Side-chain preferences of a minibinder against a RelE/ParE family toxin

The starting design is a helical minibinder of 94 residues, modelled against a type II toxin-antitoxin system RelE/ParE family toxin from Opitutae. Its fifth helix runs along the target's N-terminal strand and continues onto the neighbouring helices.

Target sequence: MQIRHLKEAVADARREYLFWQKQRAGLEKEFAEEFEAAIRAISLSPDGYVRVSKKRELRRFYEKRFHTQIIYEHLPEENLLQIVRVYNARMNPFRFVPEE

Starting design: PSLVDQMLELARNGGSEEEVRAVAREMTIDEKIEFLRAVIDDPELVEAGADIGSILFDEAKAANGGREDTPEMIALRDVIDDVYTKALKHLFSR

Predicted complex (target, then binder):
Amino acid sequence: MQIRHLKEAVADARREYLFWQKQRAGLEKEFAEEFEAAIRAISLSPDGYVRVSKKRELRRFYEKRFHTQIIYEHLPEENLLQIVRVYNARMNPFRFVPEE
Amino acid sequence: PSLVDQMLELARNGGSEEEVRAVAREMTIDEKIEFLRAVIDDPELVEAGADIGSILFDEAKAANGGREDTPEMIALRDVIDDVYTKALKHLFSR
Repeated sequence: MQIRHLKEAVADARREYLFWQKQRAGLEKEFAEEFEAAIRAISLSPDGYVRVSKKRELRRFYEKRFHTQIIYEHLPEENLLQIVRVYNARMNPFRFVPEE
Repeated sequence: PSLVDQMLELARNGGSEEEVRAVAREMTIDEKIEFLRAVIDDPELVEAGADIGSILFDEAKAANGGREDTPEMIALRDVIDDVYTKALKHLFSR
């Protein structure tokens, strides 16, 4: 399965990485490890997490340690997992879900 | 120097958005793709390349009458998305 991070998701993930780095040196690497583990978990069960949009096949994975919410889309005909947004639960999670 | 070489130099030296847009306006879609393929495997440039890639897409879309659905625009989008993905992996690895 091909994994693609959209521009906004990359910017989101970079922001969260730098946020944790500022909190304590080394936390950014732990965040990156949990993020990559979350991507692997989504890849193993791409249709197993809660849908968050009626218009698209958008789903949300919740990473519990850093409270990271990953919004993604599974496009099975393209064999593609598309990461759309990444944000912390301290933000309003529905604010970052794209509408078509 | 070629437009691809000029853009590579802007990536190396941290050129402003205005400087990047000026070069991007003169580049063909094929030259934009050539730049992106040059940066995707360069760990020193891939993060700057991702930032520049957003501008390259905006300028190509403007030059294409706002259309994104031509084969050339789709190819450009696909390479840009691969650069974004590689840039994130590079950030996480350092």

Along the strand, binder D78 forms a salt bridge with target R4, binder D81 rests against the same arginine, and binder T85 lies against target H5 and hydrogen bonds to its backbone. Target K7 meets binder Y84 and makes a hydrogen bond with S54 of the binder's fourth helix. Farther along, the contacts become more hydrophobic: binder L88 sits on target H5, V10 and A13, binder L91 on target R14 and Y17, and binder F92 among target Y17, A32, F35 and E36.

All structures and effects here come from comparing computed models of the interface, and none is measured. Mutations are always in the binder, and each mutant is compared with the parent, the best design up to that point.

1. L91F/S93R ranks better and becomes the parent. Leucine 91 touches target R14 and Y17; phenylalanine keeps both and reaches L18 too, although a backbone hydrogen bond with Y17 disappears. R93 only grazes target K29 and E36, where serine had no stable contact, and binder D82 gains a hydrogen bond to target Q2. The broader aromatic surface at 91 is a plausible reason for the gain, but the mutations are not tested apart.

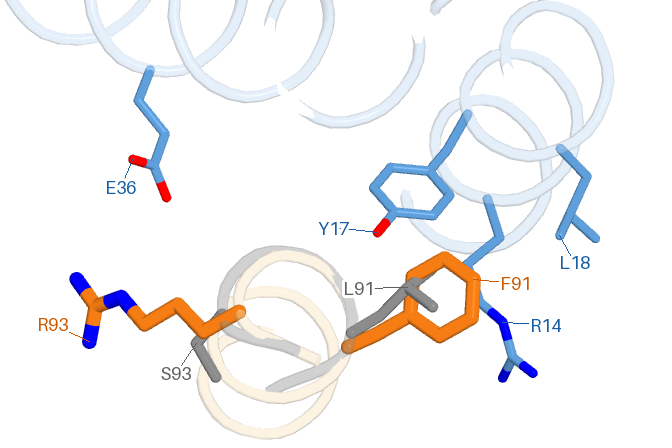
L91F/S93R near target R14, Y17, L18 and E36, with old side chains gray, new ones orange and target residues blue. Dashes in these pictures mark polar contacts in a single prediction; some don't hold up in repeat predictions, and the text doesn't count them.

2. S54R/T85D/F92G is predicted to be strongly deleterious. The mutant cannot be placed reliably on the target, so we reason from the parent's contacts. Glycine removes the ring seated among target Y17, F31, A32, F35 and E36. Aspartate puts a charge beside the backbone of target H5, and arginine brings like charge toward target K7. Any of these could contribute.

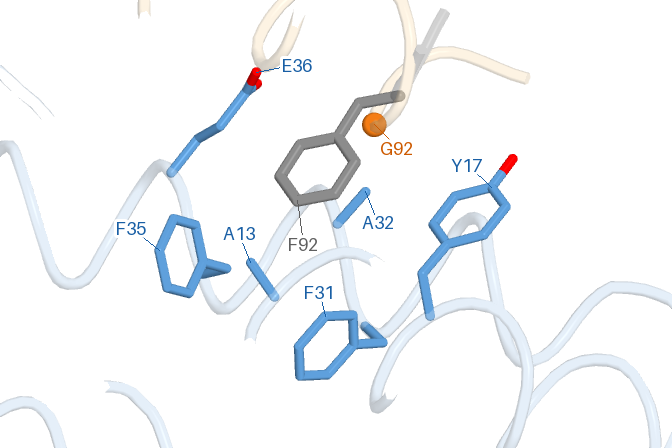
F92G on the parent's pose, with target Y17, F31, A32 and F35.

3. F92R/R93G ranks far worse, and its position on the target is uncertain. Arginine would carry a charge into the largely nonpolar site that F92 fills. R93 has little contact to lose, but glycine there may fray the end of the helix.

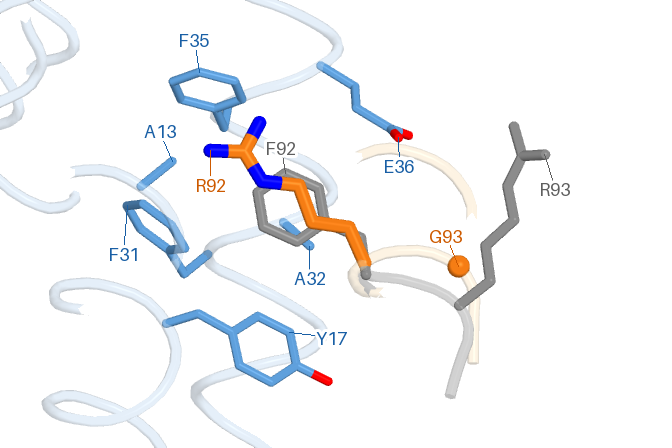
F92R/R93G on the parent's pose, with target Y17, F35 and E36.

4. For D82Y/Y84E/F91D, predicted affinity is much lower, with no dependable model of the complex. In the parent, D82 bonds to target Q2 and pairs with R4, Y84 lies against target K7, and F91 covers target R14, Y17 and L18. Acids near lysine and arginine might look attractive, but they apparently cannot make up for the missing rings and salt bridge.

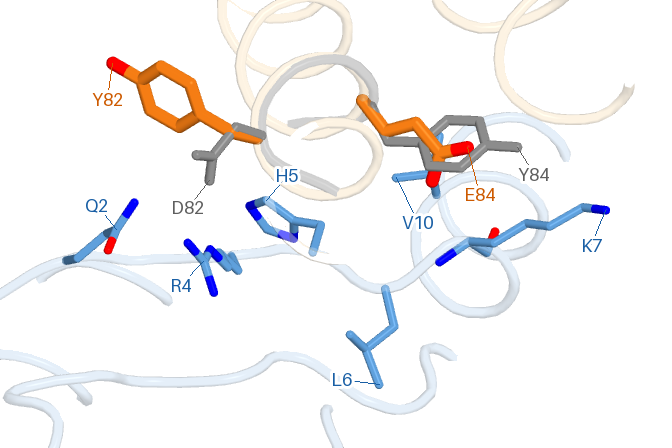
Y84E and D82Y on the parent's pose, with target Q2, R4 and K7.

5. F92R/R93Y is expected to reduce affinity greatly. Again no clear binding mode emerges. Arginine at 92 fares badly with either glycine or tyrosine beside it, which suggests that an aromatic at 93 cannot stand in for the ring between target Y17 and F35.

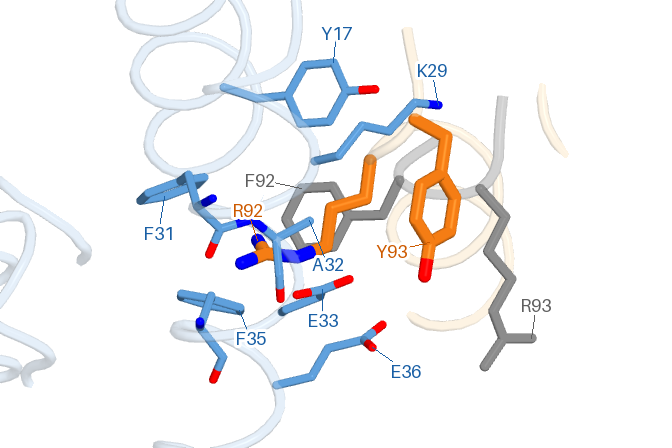
F92R/R93Y on the parent's pose, with target Y17, K29, F35 and E36.

6. D78Y/F92Y/R94W is predicted to be very harmful and leaves the placement unresolved. Tyrosine 78 gives up the salt bridge to target R4, while tryptophan adds bulk at a terminal residue that makes a backbone hydrogen bond with target K29. Tyrosine 92 keeps the ring but adds a hydroxyl that may be hard to bury. Its own share of the loss is unknown.

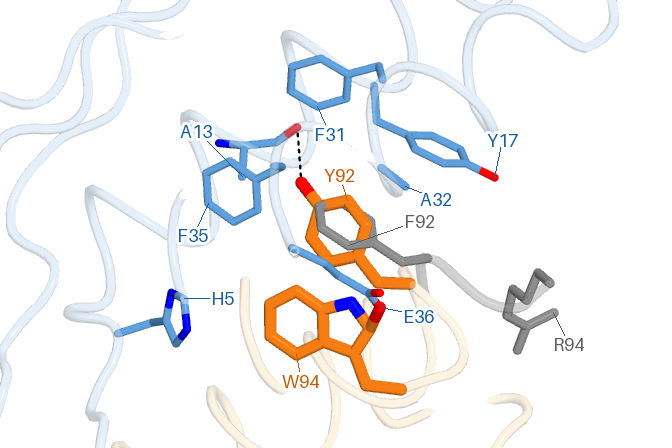
F92Y and R94W with target Y17, F31, F35 and E36.

7. D81N/F92V ranks far worse, without a trustworthy pose. D81 only brushes the target from R4 to K7 in this parent, so suspicion falls mainly on position 92. Valine is hydrophobic, but it is probably too short to fill the phenylalanine's site, and its branched shape suits a helix less well.

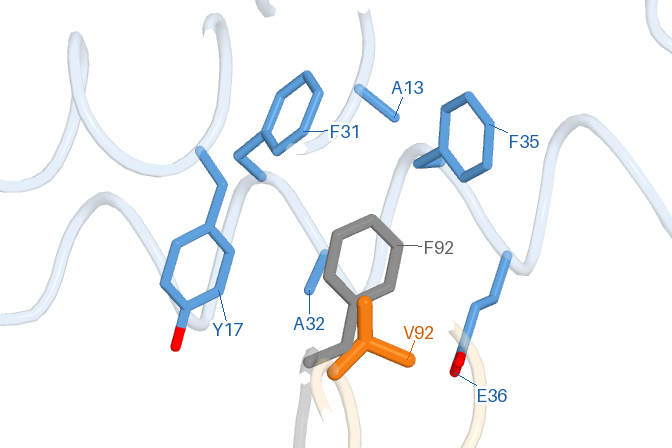
F92V on the parent's pose, with target Y17, F31, A32 and F35.

8. Predicted affinity is lower for D51Y/D82E. Glutamate 82 keeps the charge, yet loses the salt bridge with target R4 and scarcely reaches Q2, so side-chain length may matter here. Y51 finds no lasting partner where aspartate skimmed target R14. Elsewhere, binder D81 settles against target R4, and binder S54 loses its hydrogen bond to target K7.

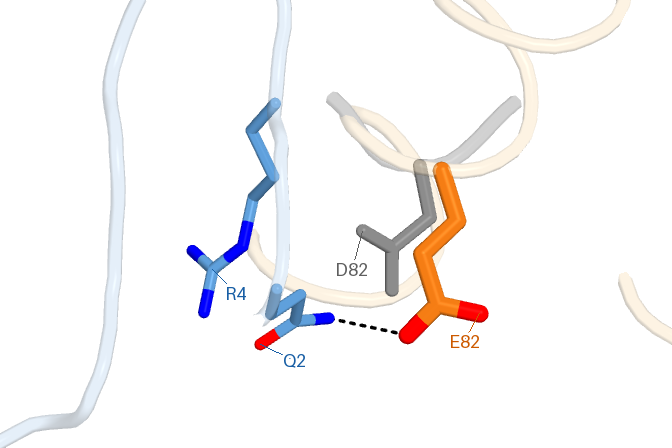
D82E with target Q2 and R4.

9. S54Q/F91K is predicted to be highly deleterious, and the complex is poorly defined. Lysine would replace the flat surface against target Y17 and L18 with a flexible chain and put a positive charge near R14. Glutamine may also be too long to reproduce serine's hydrogen bond with target K7.

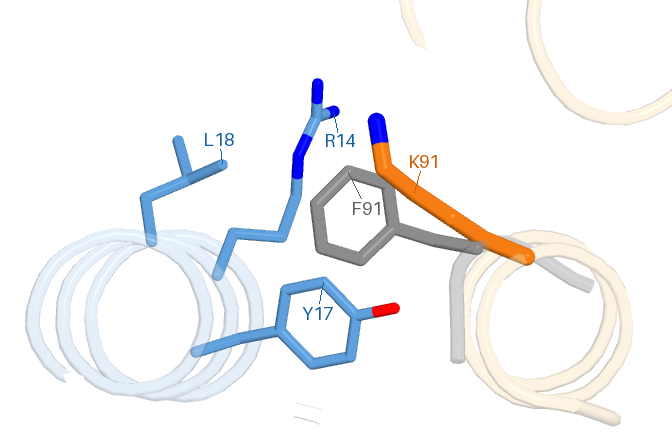
F91K on the parent's pose, with target R14, Y17 and L18.

10. I80V/D81T is expected to enhance affinity, and both mutations pass into the new parent. Threonine 81 rests against target R4, where aspartate made only glancing contact. Neither isoleucine nor valine at 80 touches the target consistently at this stage, so the contacts do not explain any part that I80V plays.

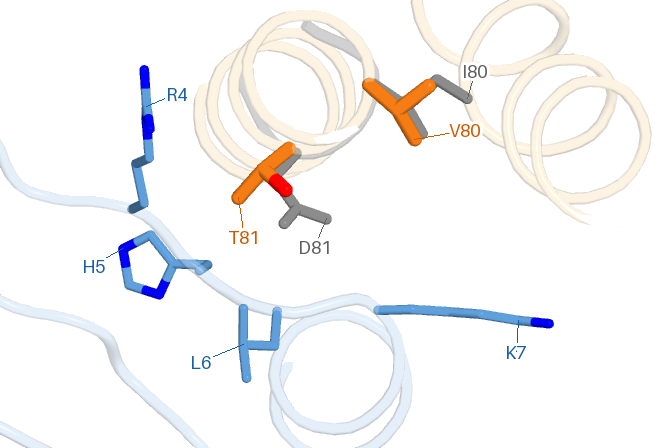
I80V/D81T with target R4, H5, L6 and K7.

11. Y84N/F91L ranks far worse and has no reliable placement. Leucine restores the starting residue at 91, which did not reach target L18. Because the starting design does adopt a defined pose with that leucine, N84 probably adds to the damage by setting a small polar group against the hydrocarbon stem of target K7.

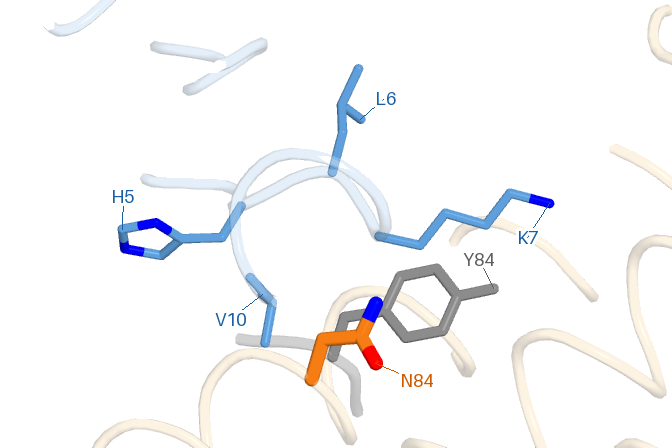
Y84N with target H5, L6, K7 and V10.

12. E47Y/D82L is predicted to be harmful. E47 loses its salt bridge to target R14, and the tyrosine makes no stable contact in return. Leucine 82 still leans on target R4 but cannot pair with its charge, and binder D78 also stops packing against that arginine. These target arginines appear to prefer acidic partners at these positions.

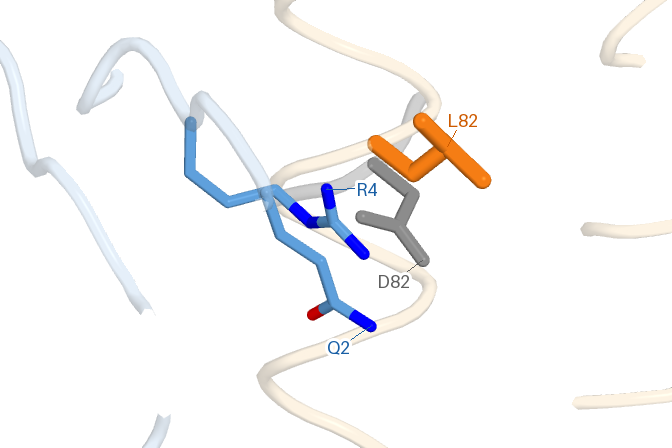
D82L with target Q2 and R4.

13. With D78N/T85I/L88V, predicted affinity is far lower and the binding mode is uncertain. Each mutation looks modest, yet each removes something the parent uses: the charge facing target R4, the hydroxyl available to the backbone of target H5, and leucine's reach toward target H5, V10 and A13. Their effects cannot be separated.

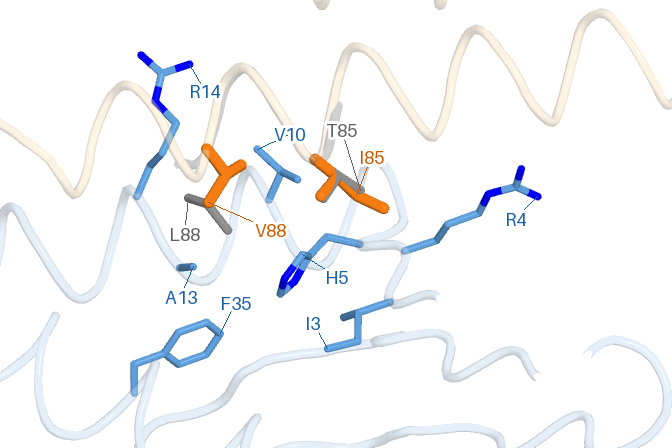
L88V and T85I on the parent's pose, with target H5, V10 and A13.

14. D78V/L88Y is expected to reduce affinity sharply, and no convincing pose results. Valine cannot form the salt bridge to target R4, and tyrosine may be too bulky for leucine's space beside target V10 and A13. Smaller and larger residues at 88 have now both fared badly, though each came with the loss of D78.

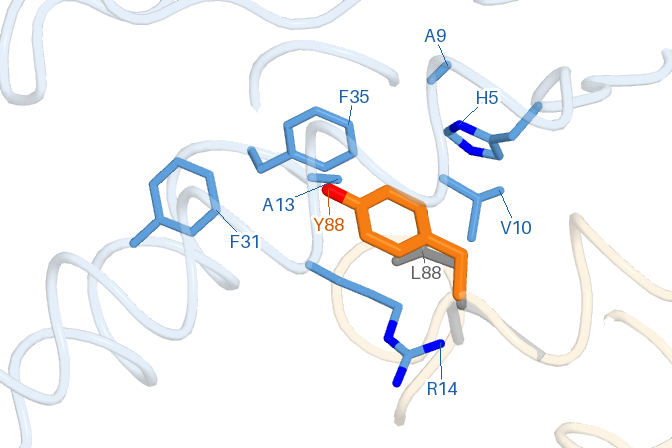
L88Y on the parent's pose, with target H5, V10, A13 and F35.

15. T28S/T81D/Y84A ranks far better and takes over as the parent. Alanine 84 keeps tyrosine's contact with target K7 and also meets V10. The restored D81 now lies against target R4 and L6 and hydrogen bonds to the backbone of K7, despite the like charge of target E8 nearby. Binder D51 gains a salt bridge with target R14, and binder F57 and R77 close on target K7 as binder S54 lets go of it. Removing the bulky ring may let the helices sit closer, although no mutant isolates this effect. Position 28 lies in a loop and has no steady contact before or after.

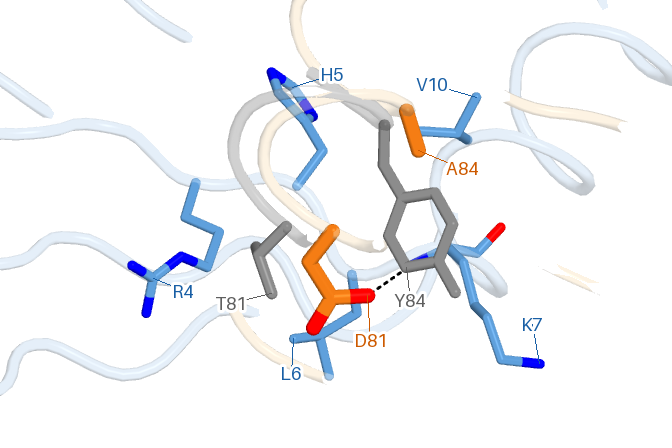
T81D and Y84A with target R4, L6, K7 and V10.

16. D82Y/F92M is predicted to be strongly deleterious. Tyrosine 82 abandons the salt bridge with target R4 and finds no other partner. Methionine still occupies the site of F92, keeping target Y17, A32 and F35 and exchanging E36 for A13 and F31. A flexible chain may fill this space less well than a rigid ring, but the lost salt bridge could equally be responsible.

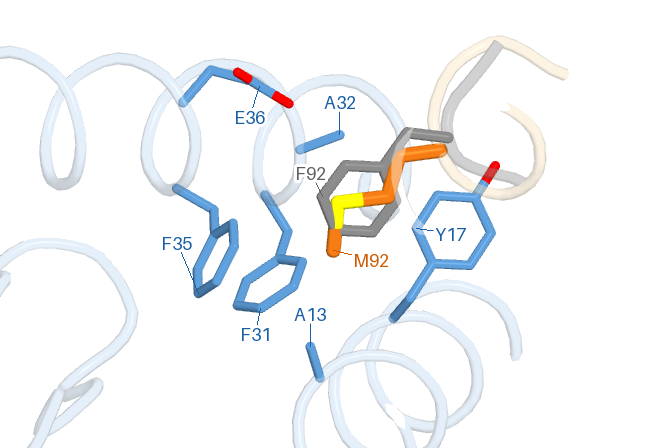
F92M with target A13, Y17, F31, A32 and F35.

17. Predicted affinity is much lower for D81H/L88E, which cannot be positioned with confidence. Glutamate would bury a charge against nonpolar target V10 and A13. Histidine is larger than aspartate and may not preserve its hydrogen bond to the backbone of target K7.

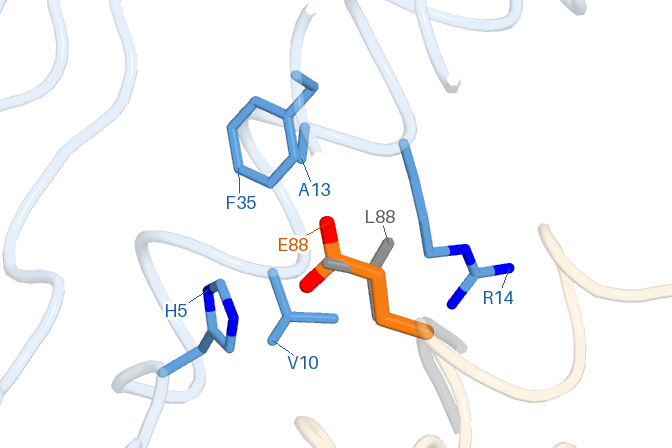
L88E on the parent's pose, with target H5, V10 and A13.

18. R77I/F91I/F92M ranks far worse, with no well-defined complex. Isoleucine 77 cannot keep arginine's salt bridge to target E8 and may lose its contact with K7. The other mutations remove both rings next to target Y17. All the replacements are nonpolar, so hydrophobicity alone seems insufficient.

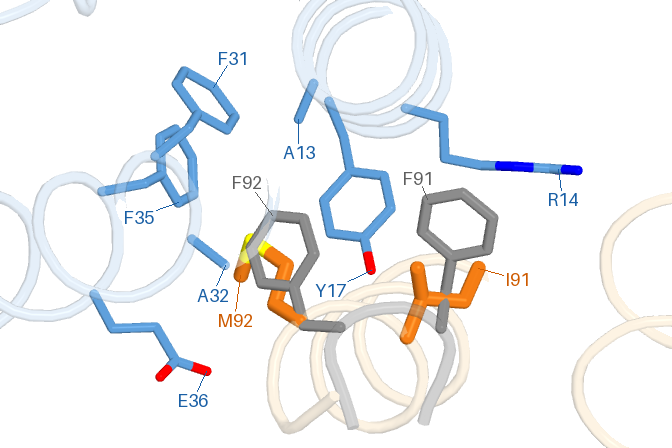
F92M and F91I on the parent's pose, with target R14, Y17 and F35.

The best design overall is mutant 15, which ranks far better than the start and has a confidently predicted interface. It carries T28S/I80V/Y84A/L91F/S93R, with position 81 back at its original aspartate.

Final design: PSLVDQMLELARNGGSEEEVRAVAREMSIDEKIEFLRAVIDDPELVEAGADIGSILFDEAKAANGGREDTPEMIALRDVVDDVATKALKHFFRR

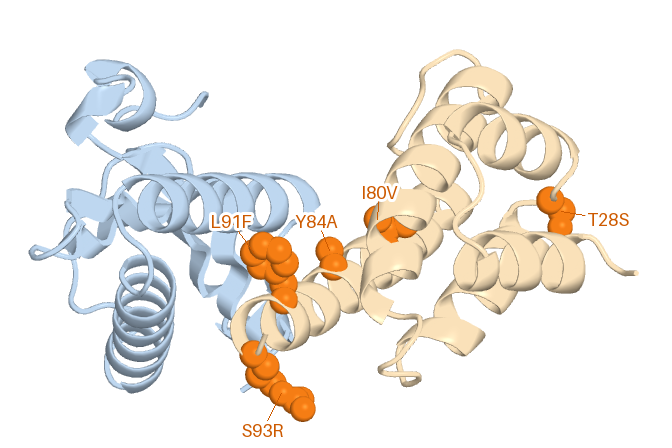
The final complex, with the target pale blue, the binder pale orange and side chains that differ from the start as orange spheres.

Against this target, the predictions favor a binder helix that is hydrophobic toward its end and polar along the target's strand. At the hydrophobic end they favor phenylalanine at 92 between target Y17 and F35, phenylalanine at 91 over target R14, Y17 and L18, and leucine at 88 against target H5, V10 and A13. In the middle they favor a small nonpolar residue at 84, with binder V80 and F57 also against target K7, and threonine at 85 for the backbone of target H5.

The favored charged residues are aspartates at 78 and 82 for target R4, at 81 for the backbone of target K7 and at 51 for target R14, together with arginine at 77 for target E8. The predictions disfavor charges at 84, 88, 91 or 92, replacement of either phenylalanine, and loss of the salt bridges to target R4. Since every mutant combines mutations, each preference for a single position remains an inference.